The target was ribosome maturation factor RimP.

Target sequence: MSLEKDIESFVKSLDLELYEISVARDGDDSIYRVNVLSTQIEDGKKKGVSLDECVHLSRLISPLLDVTPPMSGEYRLEVGTPGIERKVSTLKQFVLSIGERVALTLKSKEKLKGLLLRVEESNIYLDVDAEEVCVEFAQISKAKTYFEW

Starting minibinder sequence: MKKYKFDVKVKKYKDYIEIVVSVNGNIVIRFIIYDPKNNRLKEIRLIFVDPKEFEKTIDKAEELVKEALKQ

Here is the predicted structure of the unmutated complex.
Amino acid sequence: MSLEKDIESFVKSLDLELYEISVARDGDDSIYRVNVLSTQIEDGKKKGVSLDECVHLSRLISPLLDVTPPMSGEYRLEVGTPGIERKVSTLKQFVLSIGERVALTLKSKEKLKGLLLRVEESNIYLDVDAEEVCVEFAQISKAKTYFEW
Amino acid sequence: MKKYKFDVKVKKYKDYIEIVVSVNGNIVIRFIIYDPKNNRLKEIRLIFVDPKEFEKTIDKAEELVKEALKQ
């Protein structure tokens, strides 16, 4: 059982979903970053991740990292959300981003943006100016979420 | 005796609120809400180096974020 699988188990135990584990640099220090999202719906909208949930998750993950360090040397643990404007790279990340606005750059260089409606197998469905558009995941070069105020 | 100095910085804009709590000069919470009318949490980053100090400081740091949100 890998460290990432153990972390994902803790995330799911809090009814959250693991978005990404990554390593970032801050000068000479490394940051072990665990990003999570909620896919639960409250009052017709996606529920946000609470500060209490992030604190609780930190308490679960920290002892695991003491026993199974993710890297040599000094590092900081960061637990949080991936942000409202972030890269979307995998099918799982698209599923976790349903209900958010996404901007796609296709391999053809065509660009599309709109509300992410659903993901079925490898097909991504967007609402683009009130028209439903289907894009196959393999045709996507780059994707990100974006926020409209 | 180890003393913990908490610092809270709040930036309020029309469309978002950012609250940063630091302990002895190190950021422990960066908390941003992009939809303050609905009190929806959009971005959180918890950063700590020493789990021992995390347990001694996190409850107060979280309280400071919640107090800042009331204002």
């Amino acid at each position: 059982m890998s460290l990432e699988k153990d972390i994902e188990s803790f995330v799911k135990s809090l009814d959250l979903e693991l978005y990404e584990i990554s390593v970032a640099r801050d000068g000479d220090d490394s940051i072990y970053r665990v990003n999570v999202l909620s896919t639960q719906i409250e009052d017709g909208k996606k529920k946000g991740v609470s500060l209490d949930e992030c604190v609780h998750l930190s308490r679960l993950i920290s002892p695991l990292l003491d026993v199974t360090p993710p890297m040599s040397g000094e590092y900081r643990l960061e637990v949080g959300t991936p942000g409202i404007e972030r890269k979307v790279s995998t099918l799982k990340q698209f599923v976790l981003s349903i209900g958010e606005r996404v901007a796609l750059t296709l391999k053809s260089k065509e660009k599309l943006k709109g509300l992410l409606l659903r993901v079925e197998e490898s097909n991504i469905y967007l609402d683009v100016d009130a028209e439903e558009v289907c894009v196959e995941f393999a045709q996507i070069s780059k994707a990100k979420t974006y926020f409209e105020w | 005796m180890k003393k913990y100095k908490f610092d809270v910085k709040v930036k309020k804009y029309k469309d978002y609120i950012e609250i940063v709590v630091s302990v002895n000069g190190n950021i422990v919470i960066r908390f941003i809400i992009y939809d303050p009318k609905n009190n929806r949490l959009k971005e959180i980053r918890l950063i700590f180096v020493d789990p021992k100090e995390f347990e001694k400081t996190i409850d107060k740091a979280e309280e400071l974020v919640k107090e800042a949100l009331k204002q």

All structures and changes in binding described here were predicted, and none was measured.

## Variant 1: R45D

The replacement R45D, in the binder's fourth strand, came out far behind the starting design in the prediction. Arg45 had only grazed target Val79 and Thr81, yet with aspartate the binder could not be placed reliably. Repulsion from nearby target Glu78 may have contributed. The starting design remained the parent.

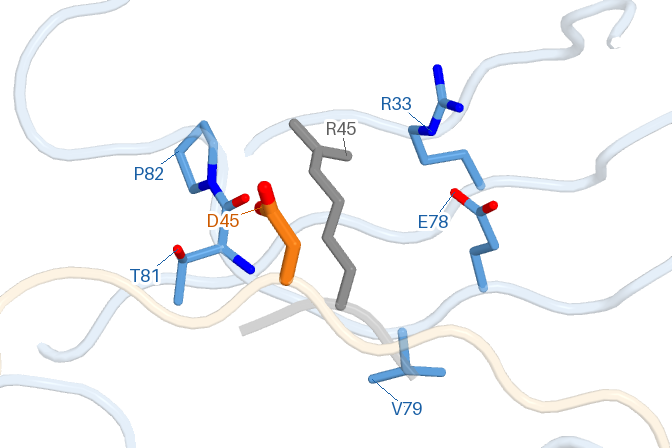
R45D near target Arg33, Glu78, Val79 and Thr81, with the old side chain in gray, the new one in orange and target residues in blue. Here and below, any dashes link polar atoms that lie close in one sampled model; the discussion ignores those that don't recur across predictions.

## Variant 2: L46R

L46R, at the next position along the strand, was strongly disfavored by the calculation and was discarded. Leu46 had made marginal contact with target Glu78 and Val79, whereas the arginine variant had no dependable binding mode. A long, charged side chain was probably hard to accommodate against this largely nonpolar part of the target.

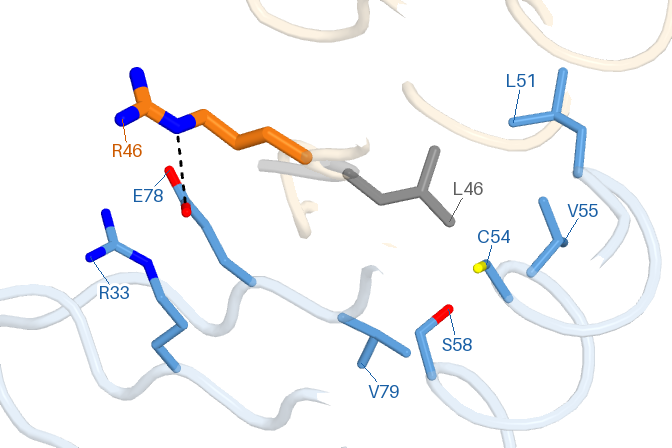
L46R with target Leu51, Cys54, Val55, Glu78 and Val79.

## Variant 3: L41E

With L41E, earlier in the fourth strand, the design fell far behind the parent in the prediction. Neither leucine nor glutamate kept a consistent contact with the target, so the contacts did not explain the loss. Leu41 was retained.

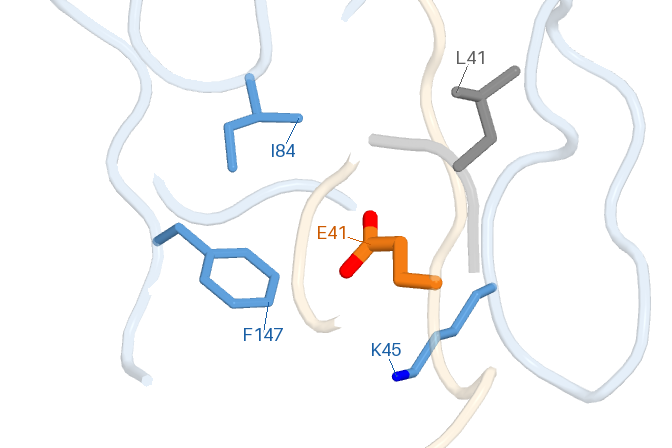
L41E near target Lys45, Ile84 and Phe147, with the old binder laid onto the new pose.

## Variant 4: L46I

L46I came out ahead in the prediction and became the parent. Where leucine had only brushed the target, Ile46 packed against target Leu51, Cys54 and Val55 and formed a backbone-to-backbone hydrogen bond with target Val79. Isoleucine branches at its β-carbon and suits extended conformations, so it may have steadied the pairing of the two strands while presenting a nonpolar surface to the target helix.

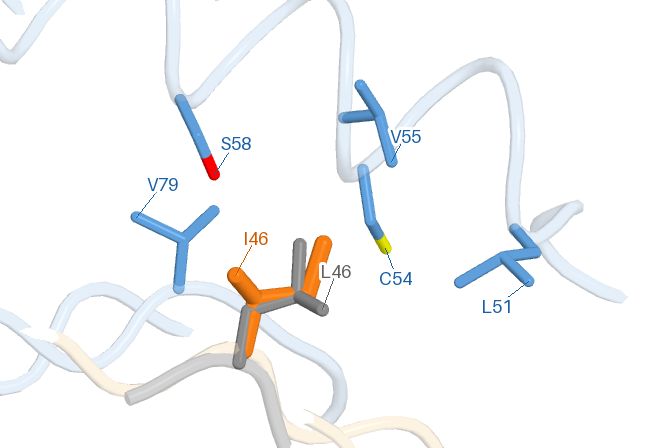
L46I among target Leu51, Cys54, Val55 and Val79.

## Variant 5: I46P

I46P was heavily disfavored by the calculation, and Ile46 stayed. Proline gave up the helix packing and the hydrogen bond to target Val79, leaving a glancing contact with target Glu78. The binder also shifted, and its Arg45, Ile47 and Phe48 lost their packing against target Glu78, Arg76 and Ser62, respectively. Proline lacks an amide hydrogen and constrains the backbone, which probably disrupted the strand pairing.

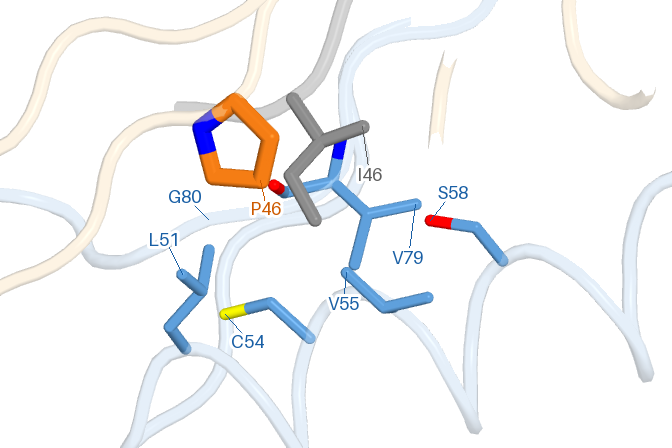
I46P beside target Leu51, Cys54, Val55 and Val79.

## Variant 6: I58L

I58L, in the binder's helix, came out behind the parent in the prediction and was not kept. Ile58 had rested against target Val55, and leucine reached both Val55 and Arg59 of the target. The wider contact did not account for the loss, although isoleucine's shape may have fitted this space better.

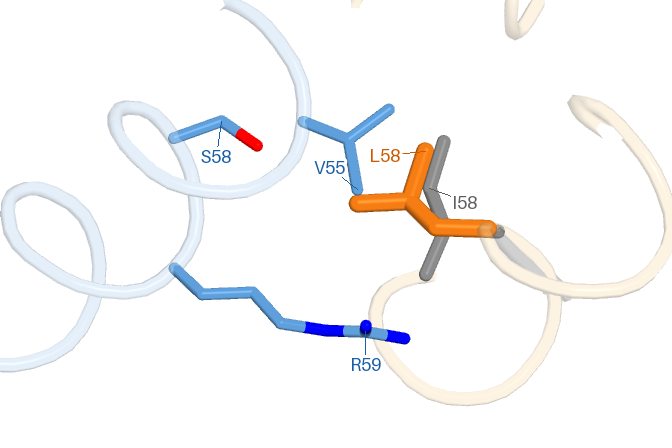
I58L facing target Val55, Ser58 and Arg59.

## Variant 7: L41Y

L41Y finished about level with the parent in the prediction and was not adopted. In this parent, Leu41 lay against target Phe147, while tyrosine lay against target Ile84 instead. One hydrophobic contact appeared to substitute for another.

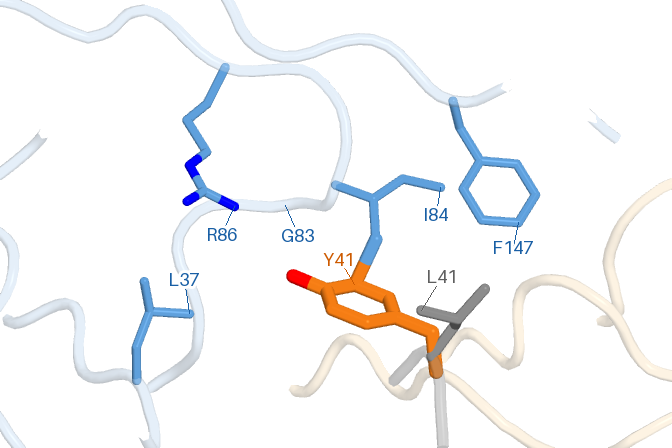
L41Y near target Ile84 and Phe147.

## Variant 8: I47S

I47S, in the fourth strand, was favored by the calculation and joined L46I in the new parent. Ile47 had packed against target Arg76 and Glu78, whereas serine only skimmed these residues and Leu77 between them. Binder Ile46 also lost its packing with target Leu51, and binder Arg40 lost both its packing and its like-charge proximity to target Lys45.

Relief of that repulsion may have helped, or a small polar side chain may have better suited the charged target residues beside it. Neither explanation was established, but the predicted gain came despite reduced packing.

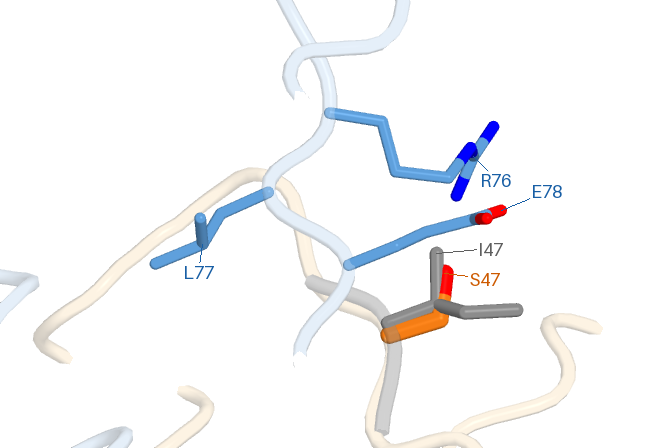
I47S alongside target Arg76, Leu77 and Glu78.

## Variant 9: E55Q

The helix replacement E55Q left the prediction essentially unchanged, and the parent stood. Glu55 had formed a salt bridge with target Arg59, while neutral glutamine made no persistent contact. The bridge seemed dispensable, perhaps because binder Asp59 paired with the same arginine.

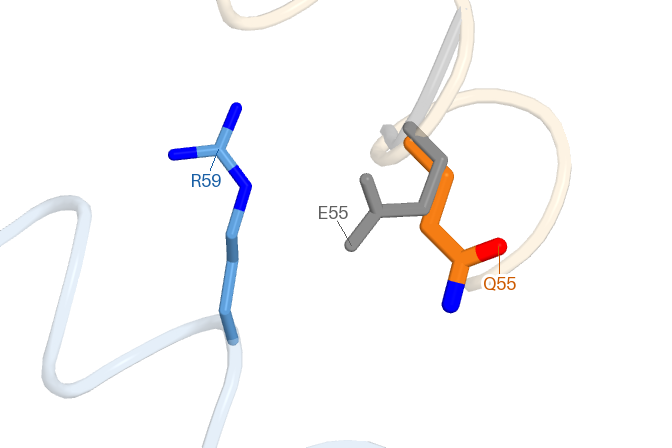
E55Q opposite target Arg59.

## Variant 10: Y34A

Y34A, in the third strand, was neither favored nor disfavored by the calculation, so Tyr34 remained. The tyrosine had packed against target Ile84 and Trp149. Alanine contacted target Phe147 instead, and binder Glu43 gained packing with target Ile84, which may have compensated for the missing ring.

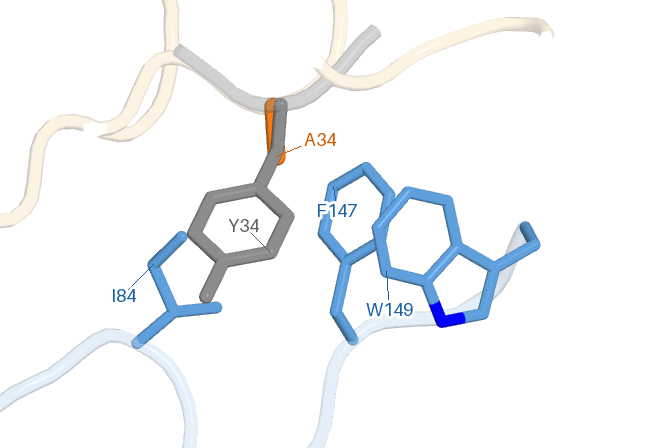
Y34A with target Ile84, Phe147 and Trp149.

## Variant 11: R45K

R45K came out roughly even with the parent in the prediction and was set aside. Arg45 had packed against target Glu78 and formed a salt bridge with it, but also lay close to positively charged target Arg33. Lysine kept only the packing, so the loss of an attraction and of a repulsion may have balanced out.

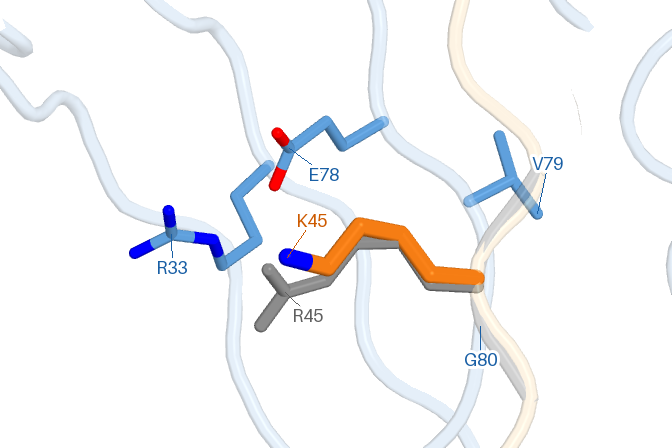
R45K near target Arg33 and Glu78.

## Variant 12: F54W

For F54W, in the binder's helix, the calculation showed no clear preference, and Phe54 was kept. Phenylalanine had lain against target Ser58 and Arg59, and the larger tryptophan also reached target Val55. The site apparently accommodated either ring without rewarding the extra surface.

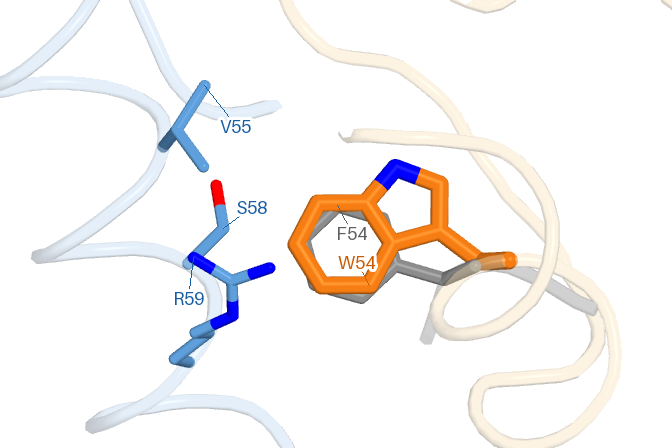
F54W against target Val55, Ser58 and Arg59.

## Variant 13: K42S

K42S, in the fourth strand, ran about level in the prediction and was not carried forward. Lys42 had made only slight contact with target Val49 and Thr81, while serine formed a hydrogen bond to the backbone of target Val49. Such a bond replaces bonds to water, which may explain the lack of net benefit.

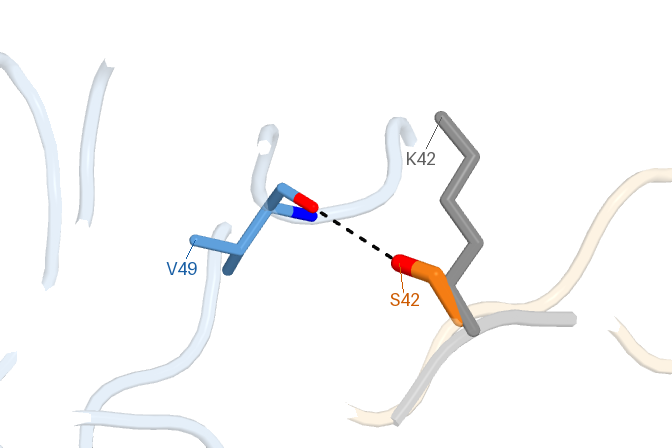
K42S beside target Val49.

## Variant 14: E55D

E55D made little difference to the prediction, and the parent was unchanged. Aspartate preserved the negative charge, but the shorter side chain lost the salt bridge to target Arg59 and found no lasting contact. As with glutamine, the result suggested that this bridge contributed little.

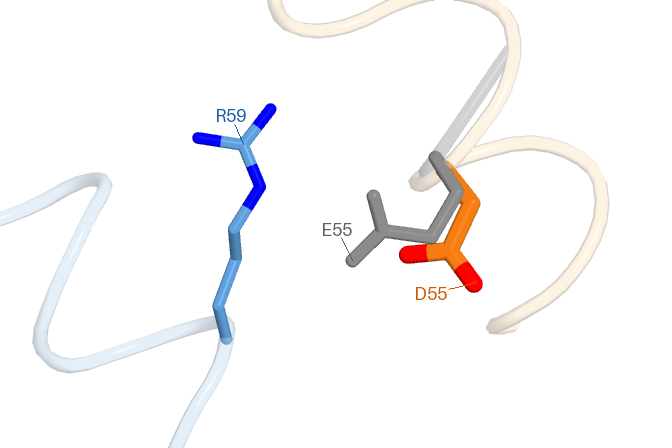
E55D across from target Arg59.

## Variant 15: L41R

L41R was on a par with the parent in the calculation and did not replace it. Arginine kept leucine's packing against target Ile84 and Phe147, presumably through its aliphatic segment. Binder Pro36 gained contacts with target Phe147 and Trp149, with no evident advantage.

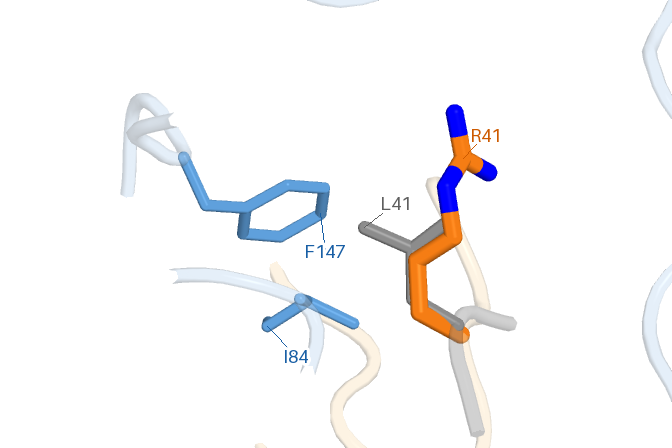
L41R next to target Ile84 and Phe147.

## Variant 16: E43D

E43D, in the fourth strand, came out neither ahead nor behind in the prediction, and Glu43 was retained. Both residues packed against target Gly83 and hydrogen-bonded to the backbone of target Ile84, and aspartate added a hydrogen bond to target Thr81. Either carboxylate seemed adequate for this loop.

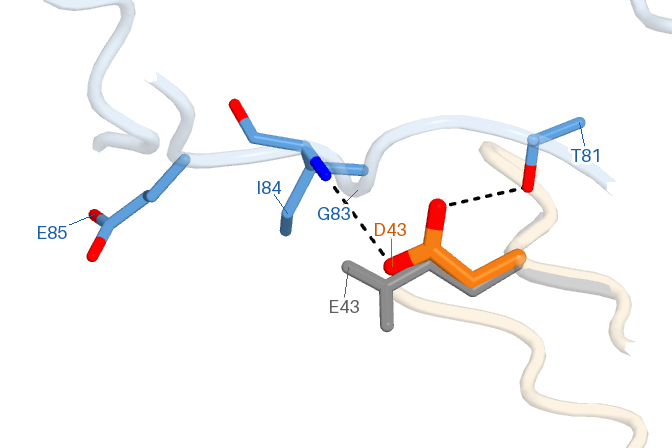
E43D with target Thr81, Gly83 and Ile84.

## Final design and interface preferences

The best design was variant 8, carrying L46I/I47S. It came out far ahead of the starting design in the prediction, with a confidently modelled interface.

Final sequence: MKKYKFDVKVKKYKDYIEIVVSVNGNIVIRFIIYDPKNNRLKEIRISFVDPKEFEKTIDKAEELVKEALKQ

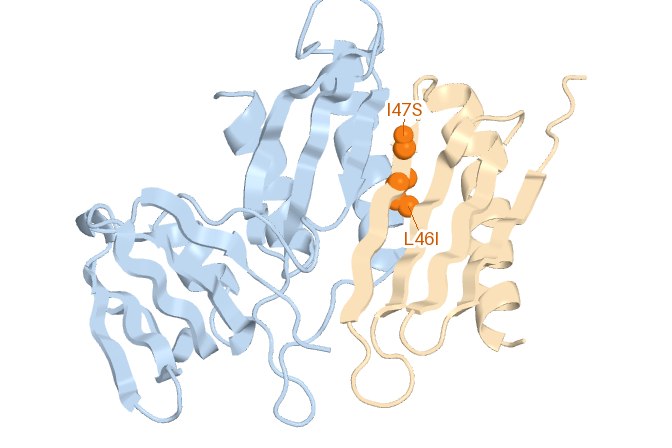
The final complex, with the target in pale blue, the binder in pale orange and the L46I/I47S side chains as orange spheres.

The predictions favored a binder whose fourth strand paired with the target backbone, through hydrogen bonds from Ile44, Ile46 and Phe48 to target Thr81, Val79 and Leu77, respectively. The same binder residues turned hydrophobic side chains toward the target helix. Isoleucine was the preferred residue among those tried at position 46, and small, polar serine was preferred to isoleucine at 47.

Around this strand, binder Ile29, Phe31 and Val65 covered target Leu51, while binder Asp59 and Lys66 formed salt bridges with target Arg59 and Asp52, although none of these positions was varied. Isoleucine was favored over leucine at binder position 58, against target Val55. Elsewhere in the binder, the calculation accepted phenylalanine or tryptophan at 54, either acidic residue at 43, arginine or lysine at 45, and leucine, tyrosine or arginine at 41. The replacements tried at 34, 42 and 55 mattered little.

The predictions argued most strongly against arginine or proline at binder position 46, aspartate at 45 and glutamate at 41, the charged replacements among these having been tested only in the starting design. Overall, they appeared to favor a well-seated strand with suitably shaped hydrophobic side chains over additional contacts at the margins.